# Shaping a minibinder against a Hahella DUF4426 protein

Let us begin with an isoleucine. It sits in a short helix of our target, the DUF4426 domain-containing protein from Hahella, and in the starting model two helices of an 88-residue minibinder converged on it.

Here is the target: MKLFTTFFRSTFYSALVLLALTLVGRPALAEQKQVFGDYEIHYIALPTTILDPEVATRYELPRSKSTGFVNISVLKKQEDGSMRAVSAFIRGKVNNPVQQSRSLDFRRINEGDALYQIAQFWYSQGEVLTFQLEIQADPNQGPFSLRFHQELFPQ

And here is the starting binder: DKELIEALIKMAEENLPILQTLAEKKSNGDPSVSQEDVVKANYIAQDFLEVLEEAVEEVGDEEFKKIIEDLIKKFKELKKILQKLILR

In silico complex, binder last:
Amino acid sequence: MKLFTTFFRSTFYSALVLLALTLVGRPALAEQKQVFGDYEIHYIALPTTILDPEVATRYELPRSKSTGFVNISVLKKQEDGSMRAVSAFIRGKVNNPVQQSRSLDFRRINEGDALYQIAQFWYSQGEVLTFQLEIQADPNQGPFSLRFHQELFPQ
Amino acid sequence: DKELIEALIKMAEENLPILQTLAEKKSNGDPSVSQEDVVKANYIAQDFLEVLEEAVEEVGDEEFKKIIEDLIKKFKELKKILQKLILR
Repeated sequence: MKLFTTFFRSTFYSALVLLALTLVGRPALAEQKQVFGDYEIHYIALPTTILDPEVATRYELPRSKSTGFVNISVLKKQEDGSMRAVSAFIRGKVNNPVQQSRSLDFRRINEGDALYQIAQFWYSQGEVLTFQLEIQADPNQGPFSLRFHQELFPQ
Repeated sequence: DKELIEALIKMAEENLPILQTLAEKKSNGDPSVSQEDVVKANYIAQDFLEVLEEAVEEVGDEEFKKIIEDLIKKFKELKKILQKLILR
């Protein structure tokens, strides 16, 4: 009883210190967009560990400290000035700093009025990844070339 | 012991409405809230849940236990909202 209570207190103190440190020192993750005429391409890459297990299962993004996912949304400006998600064909790859390349296999997610595409990829913690995508969204233009960098930390 | 539990409760009670407001603004399309803000809020909410769930098993005071259980429920609901926002 005493030993168990002492161990819990030590763990509890460590958890409070860790919580305080995470409130101060969280690294920045950025969502970005790029405009191509009437289109907006929204993109973000995140570690799969950000997802709760139920969510990861629902979207078939198995959680791992060495996997991430990239989310691409293609929006088109309408006549009334609003933006609407549209379908597109997306091809691309992700490179690590030593130019090892992996193809991204995008799949569509359609949830009511939300339409976006996701692809899973492997990474090593601390690598600055370069994404190179071609997005065919307009039959009379194309494809849009999108390149961005992202560093991922699991947690 | 009681001082640590009280500090945790105070921190959670002060941060919860800030995070709830952030999630509400993002849900309503407020451009002042970025996707990065949502990701940070998700990590903060998760950290609070982990510490609160440890604390609820240690606390003996029934009033503190009820407060912590209520905070856990609220942070769980917040996490559900944040998880949807992360994927959108």

That isoleucine is the target's I50. The binder's second and third helices surrounded it, while its first and second lay along a greasy target helix bearing F12, L16 and L19. Nobody made or assayed these binders, so every structure and every effect on binding is a computed prediction. Each step mutated the best design so far and was judged against it.

## Step 1: R88Q

R88Q left the modelled interaction about where it was. The arginine at the binder's tail had only grazed the target's A114 and Y116. Glutamine settled against both, but that closer fit brought no clear benefit, and we kept the starting design.

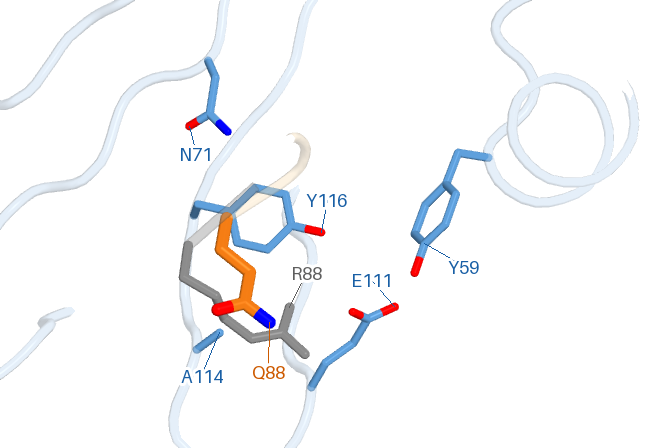
R88Q near target A114 and Y116, with the old side chain in grey, the new one in orange and target residues in blue. Only one of the repeated predictions is pictured each time, with dashes for its possible hydrogen bonds; only those that persist from model to model count as bonds in the text.

## Step 2: M11Y

With M11Y, the modelled interaction was essentially unchanged. Methionine in the binder's first helix had rested on target L19, whereas tyrosine merely brushed target L16. The methionine contact was apparently dispensable, but the ring offered no advantage, so methionine stayed.

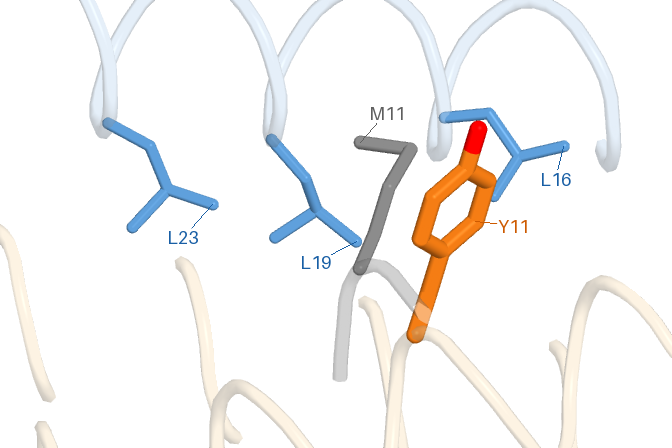
M11Y beside target L16, L19 and L23.

## Step 3: I86W

I86W made the modelled interaction far weaker. Isoleucine in the binder's third helix had leaned against target I50, and with tryptophan the binder could no longer be placed reliably. Perhaps this spot needs a compact hydrophobic side chain, though we cannot see what the ring actually did. The mutation was dropped.

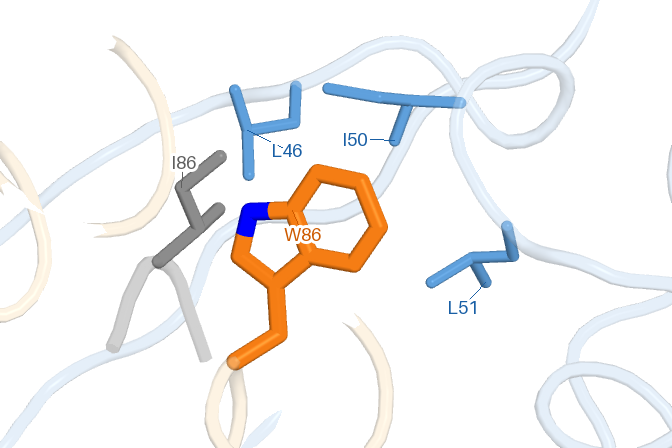
I86W with target L46, I50 and L51.

## Step 4: Q83N

The modelled interaction held roughly steady under Q83N. Asparagine, a carbon shorter, preserved the third-helix glutamine's hydrogen bonds to the backbone of target I50 and D52, suggesting that either amide can serve. Elsewhere, binder E36 reached target Q32, and binder L87 slipped off target L51 and V55. We retained glutamine.

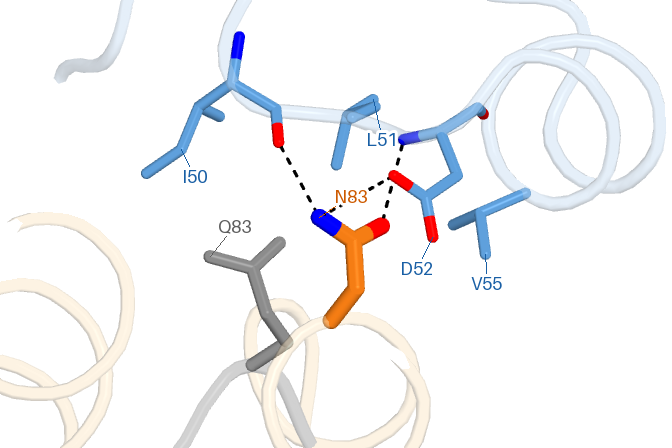
Q83N among target I50, L51, D52 and V55.

## Step 5: L87F

L87F strengthened the modelled interaction. Near the end of the binder's third helix, leucine had nestled among target L51, V55, Y59 and F69. Phenylalanine gave up V55 but reached Y116 and I118, and the backbone hydrogen bond to target N71 survived. A broad, flat ring probably fills this aromatic-rich pocket more fully. This became the best design so far.

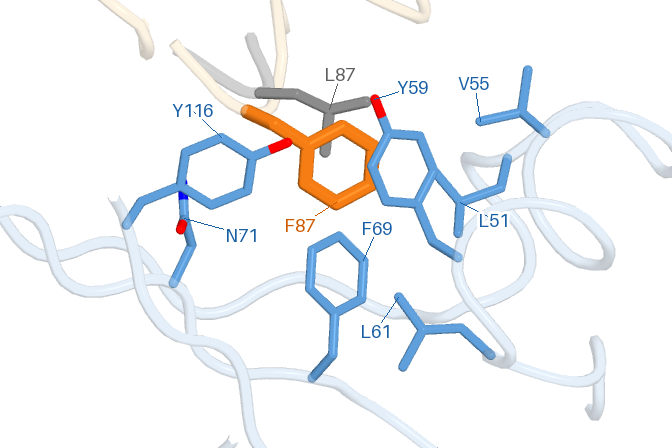
L87F among target L51, V55, Y59, L61, F69, N71 and Y116.

## Step 6: I86K

After I86K, the modelled interaction was much weaker. Where isoleucine had met target I50, the lysine variant yielded no trustworthy arrangement. A charge may be costly against that greasy surface and, like tryptophan, lysine lacks isoleucine's compact shape. Isoleucine remained.

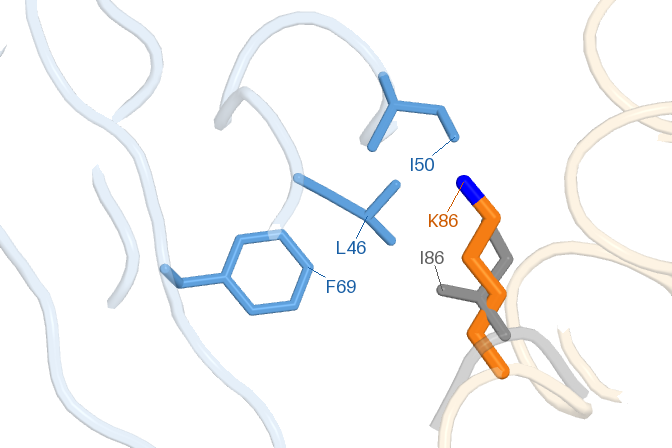
I86K near target L46, I50 and F69, with the variant laid onto the earlier design's pose.

## Step 7: Y43Q

Y43Q made little difference to the modelled interaction. Glutamine in the binder's second helix touched target I50 and Q155, just as tyrosine had, so a ring seemed unnecessary here. Binder L8 lost target L16, and binder I86 lost target I50, without an evident net cost. We stayed with tyrosine.

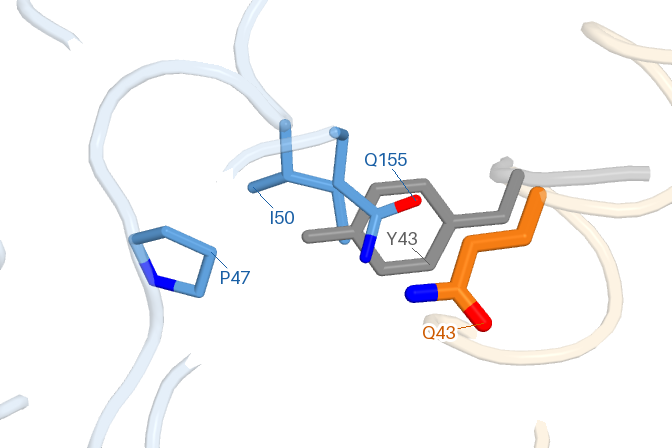
Y43Q beside target P47, I50 and Q155.

## Step 8: Y43F

Y43F weakened the modelled interaction sharply. Notice that only a hydroxyl was removed, yet the ring left target I50 and scarcely reached Q155. Since glutamine was tolerated, an uncharged polar tip may be what matters, although no hydrogen bond was seen to confirm that. We discarded this variant.

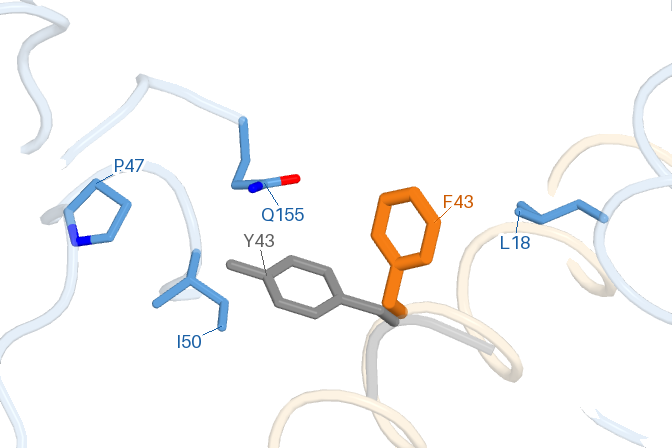
Y43F with target L18, P47, I50 and Q155.

## Step 9: E54M, K79M and I86R

Together, E54M, K79M and I86R left the modelled interaction far weaker. Binder E54 had skimmed target F8, K79 had formed a salt bridge with target D52, and I86 had touched target I50. The variant had no dependable placement. The earlier substitutions at 86 make arginine a suspect, but we cannot separate the three, and none was kept.

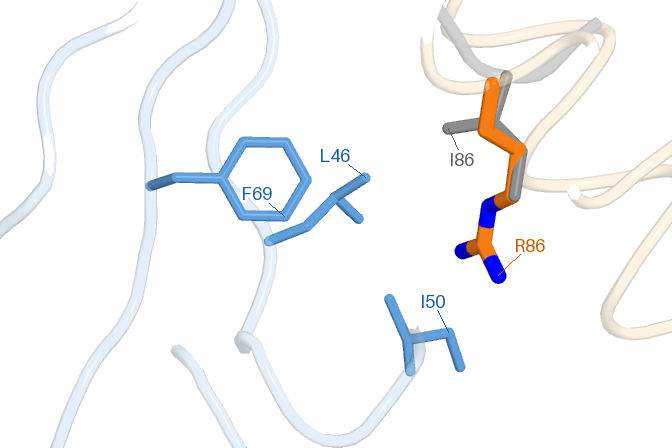
I86R, one of this step's mutations, near target L46, I50 and F69.

## Step 10: K40R

The modelled interaction grew stronger with K40R. Lysine in the binder's second helix had lightly touched the target loop at R26, P27 and L29, and arginine was just as tentative at R26, P27 and A28. Farther away, binder I5 picked up target F12. These contacts do not really explain the gain, but K40R joined L87F in the best design so far.

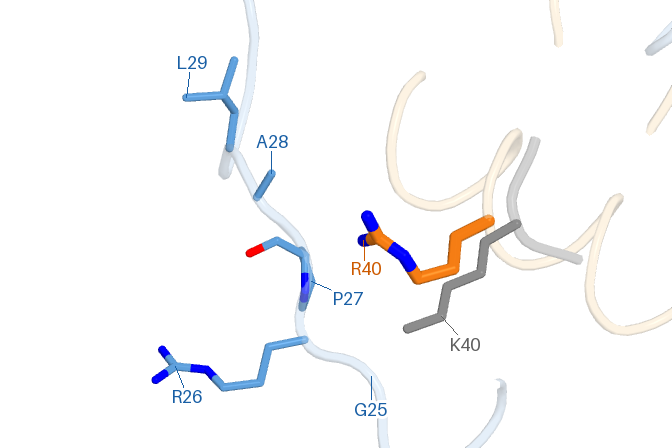
K40R along the target loop from G25 to L29.

## Step 11: L4N

L4N gave a weaker modelled interaction. Leucine in the binder's first helix had covered target F12, Y13 and L16, while asparagine hardly met T6 and Y13. The binder shifted, its I5 and L8 losing their hold on this patch, and new contacts with target Y13, L23 and V24 did not compensate. A small polar group probably suits this oily surface poorly, so leucine stayed.

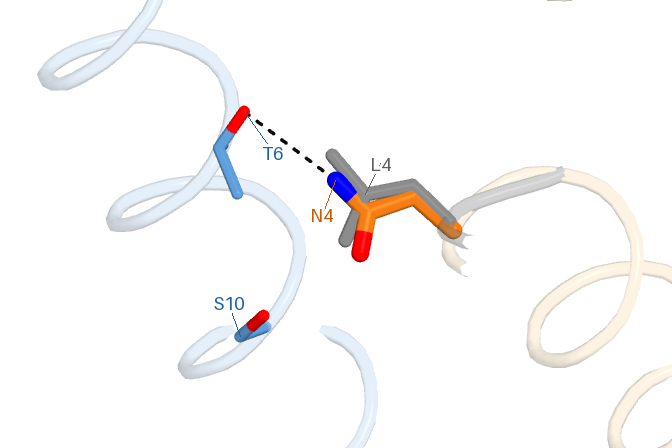
L4N near target T6 and S10, with the old binder laid onto the new pose.

## Step 12: Y43R

Under Y43R, the modelled interaction weakened. Arginine abandoned tyrosine's contact with target I50 and only grazed Q155. The binder moved, and its first helix shed contacts with target F12, L16 and A20. This fits a preference for a polar but uncharged residue at 43, and we set the mutation aside.

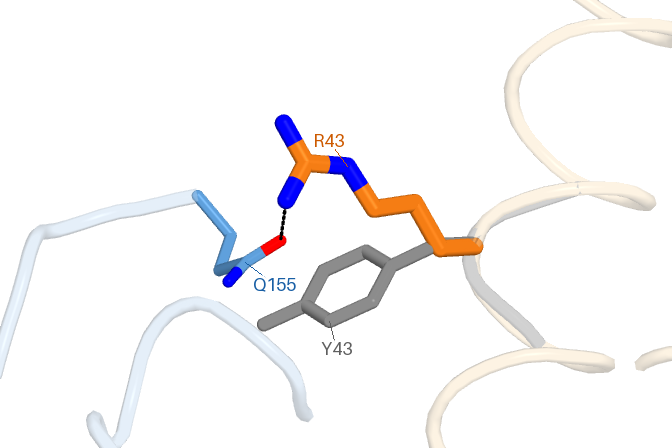
Y43R near target Q155, with the old binder laid onto the new pose.

## Step 13: Q83H

Q83H also weakened the modelled interaction. Histidine still touched target I50 and D52, but of glutamine's hydrogen bonding only a backbone-to-backbone link with D52 remained. Binder K79 lost its salt bridge to target D52, and binder F87 left target V55, while second-helix contacts rearranged. A rigid ring presumably cannot meet this backbone as either amide did. Glutamine was kept.

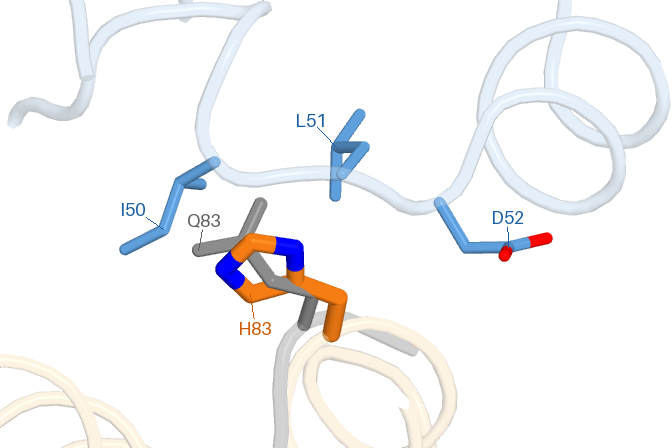
Q83H beside target I50, L51 and D52, with the old binder laid onto the new pose.

## Step 14: Q35F, E36D and F87M

A much weaker modelled interaction followed Q35F, E36D and F87M. In the binder's second helix, residue 35 traded target I44 for E31, while residue 36 stayed on target L29. Methionine at 87 remained in the pocket but lost target V55, L61 and the hydrogen bond to N71. Losing the ring plausibly contributed, though no mutation was isolated. All were dropped.

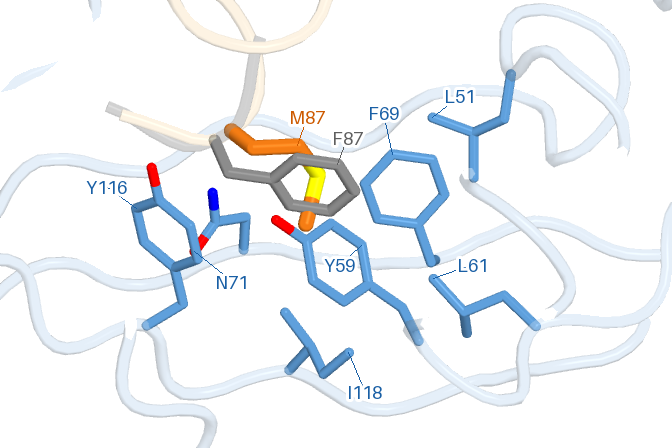
F87M, one of this step's mutations, among target L51, Y59, L61, F69, N71, Y116 and I118.

## Step 15: A7F

A7F neither strengthened nor weakened the modelled interaction appreciably. Alanine in the binder's first helix had no lasting partner. Phenylalanine reached target L16, but binder M11 lost target A20, so one greasy contact may simply have replaced another. Alanine stayed.

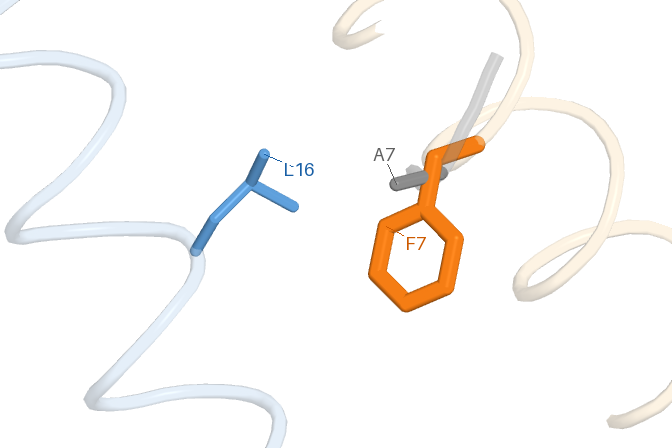
A7F beside target L16.

## Step 16: L4M

The modelled interaction stayed much the same with L4M. Methionine covered target F12, Y13 and L16 as leucine had. Set beside the asparagine result, this suggests that hydrophobic character counts for more here than exact shape. We kept leucine.

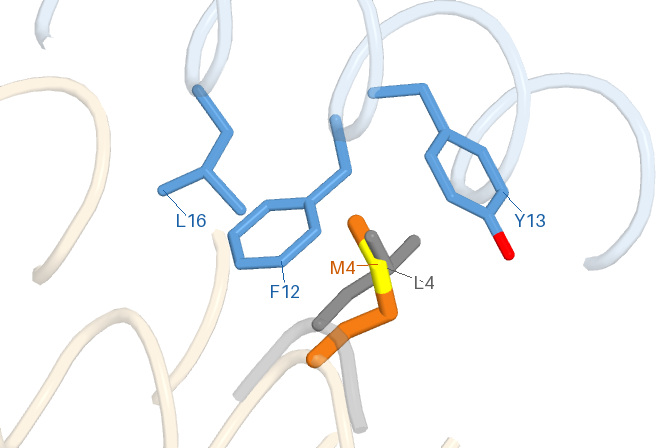
L4M against target F12, Y13 and L16.

## Step 17: N15D, Q35L and E58Y

Combining N15D, Q35L and E58Y weakened the modelled interaction greatly. Binder residue 15 loosened from target L23, residue 35 stayed on target I44, and residue 58 kept target F4 but lost F8. Binder M11 also parted from target A20. A new charge beside L23 could be unfavourable, but the cause remains unresolved, and none was carried forward.

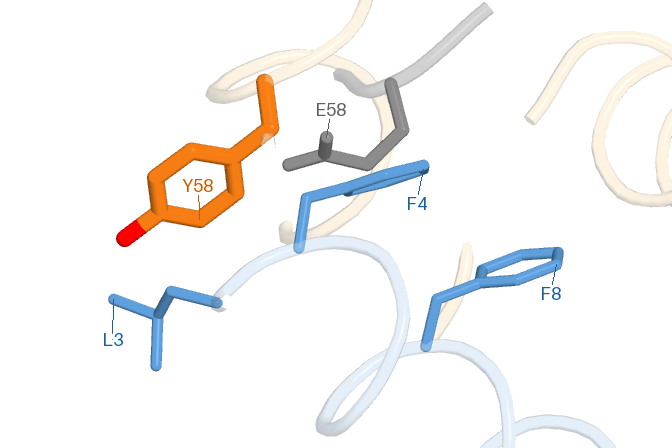
E58Y, one of this step's mutations, near target L3, F4 and F8.

## Step 18: M11A, K26R and E36Q

With M11A, K26R and E36Q, the modelled interaction became stronger. Alanine at 11 surrendered target L16, L19 and A20, just brushing V17. The binder's residue 26, previously without a steady partner, formed a salt bridge with target E31. Glutamine at 36 kept target L29, added Q32 and hydrogen-bonded to the backbone of A30.

Binder S34, Q35 and D37 also gained contacts along that loop, while binder I5, A55 and E58 lost theirs with target F12 or F8. A firmer polar grip on the loop may have outweighed the losses, though no single mutation can claim the credit. All three were kept.

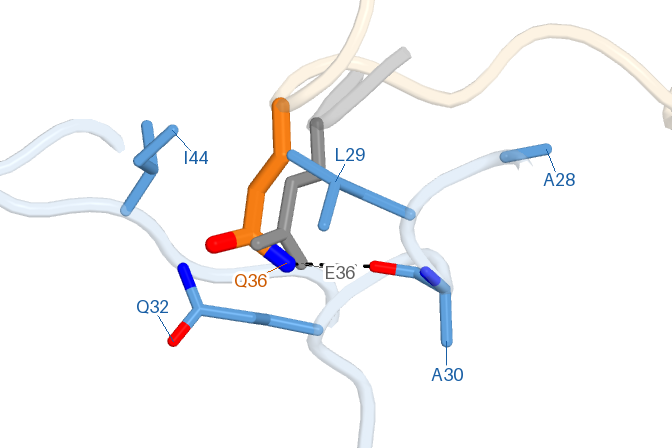
E36Q, one of this step's mutations, with target A28, L29, A30, Q32 and I44.

## The resulting design

The best design overall carried M11A, K26R, E36Q, K40R and L87F. Its modelled interaction was far stronger than the starting binder's, and its interface was predicted with confidence.

Here is its sequence: DKELIEALIKAAEENLPILQTLAEKRSNGDPSVSQQDVVRANYIAQDFLEVLEEAVEEVGDEEFKKIIEDLIKKFKELKKILQKLIFR

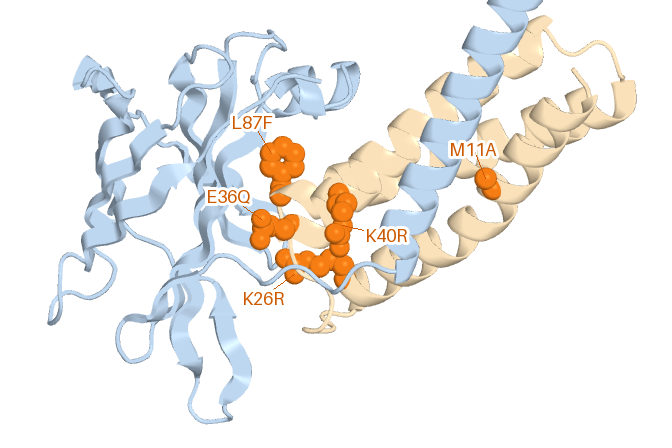
The whole final complex, with the target in pale blue, the binder in pale orange and side chains that differ from the start as orange spheres.

## What this target wants

Let us return to the target's I50. Around it, the predictions favoured isoleucine at binder position 86, an amide at 83 to meet the target backbone, and an uncharged polar residue, tyrosine or glutamine, at 43. They argued against bulk or positive charge at 86, histidine at 83, and phenylalanine or arginine at 43. Next door, the pocket lined by target Y59, F69 and Y116 favoured phenylalanine at binder 87.

Along the target's greasy helix, the predictions favoured leucine or methionine over asparagine at binder 4, with binder L8, F48 and V51 covering more of that surface. Adding rings at binder 7 or 11 brought no clear gain.

Finally, the target loop from P27 to Q32 was best served by polar partners: arginine at binder 40, which hydrogen-bonded to the backbone of P27 in the final model, and arginine at binder 26 with glutamine at 36, a pair supported only in combination with M11A.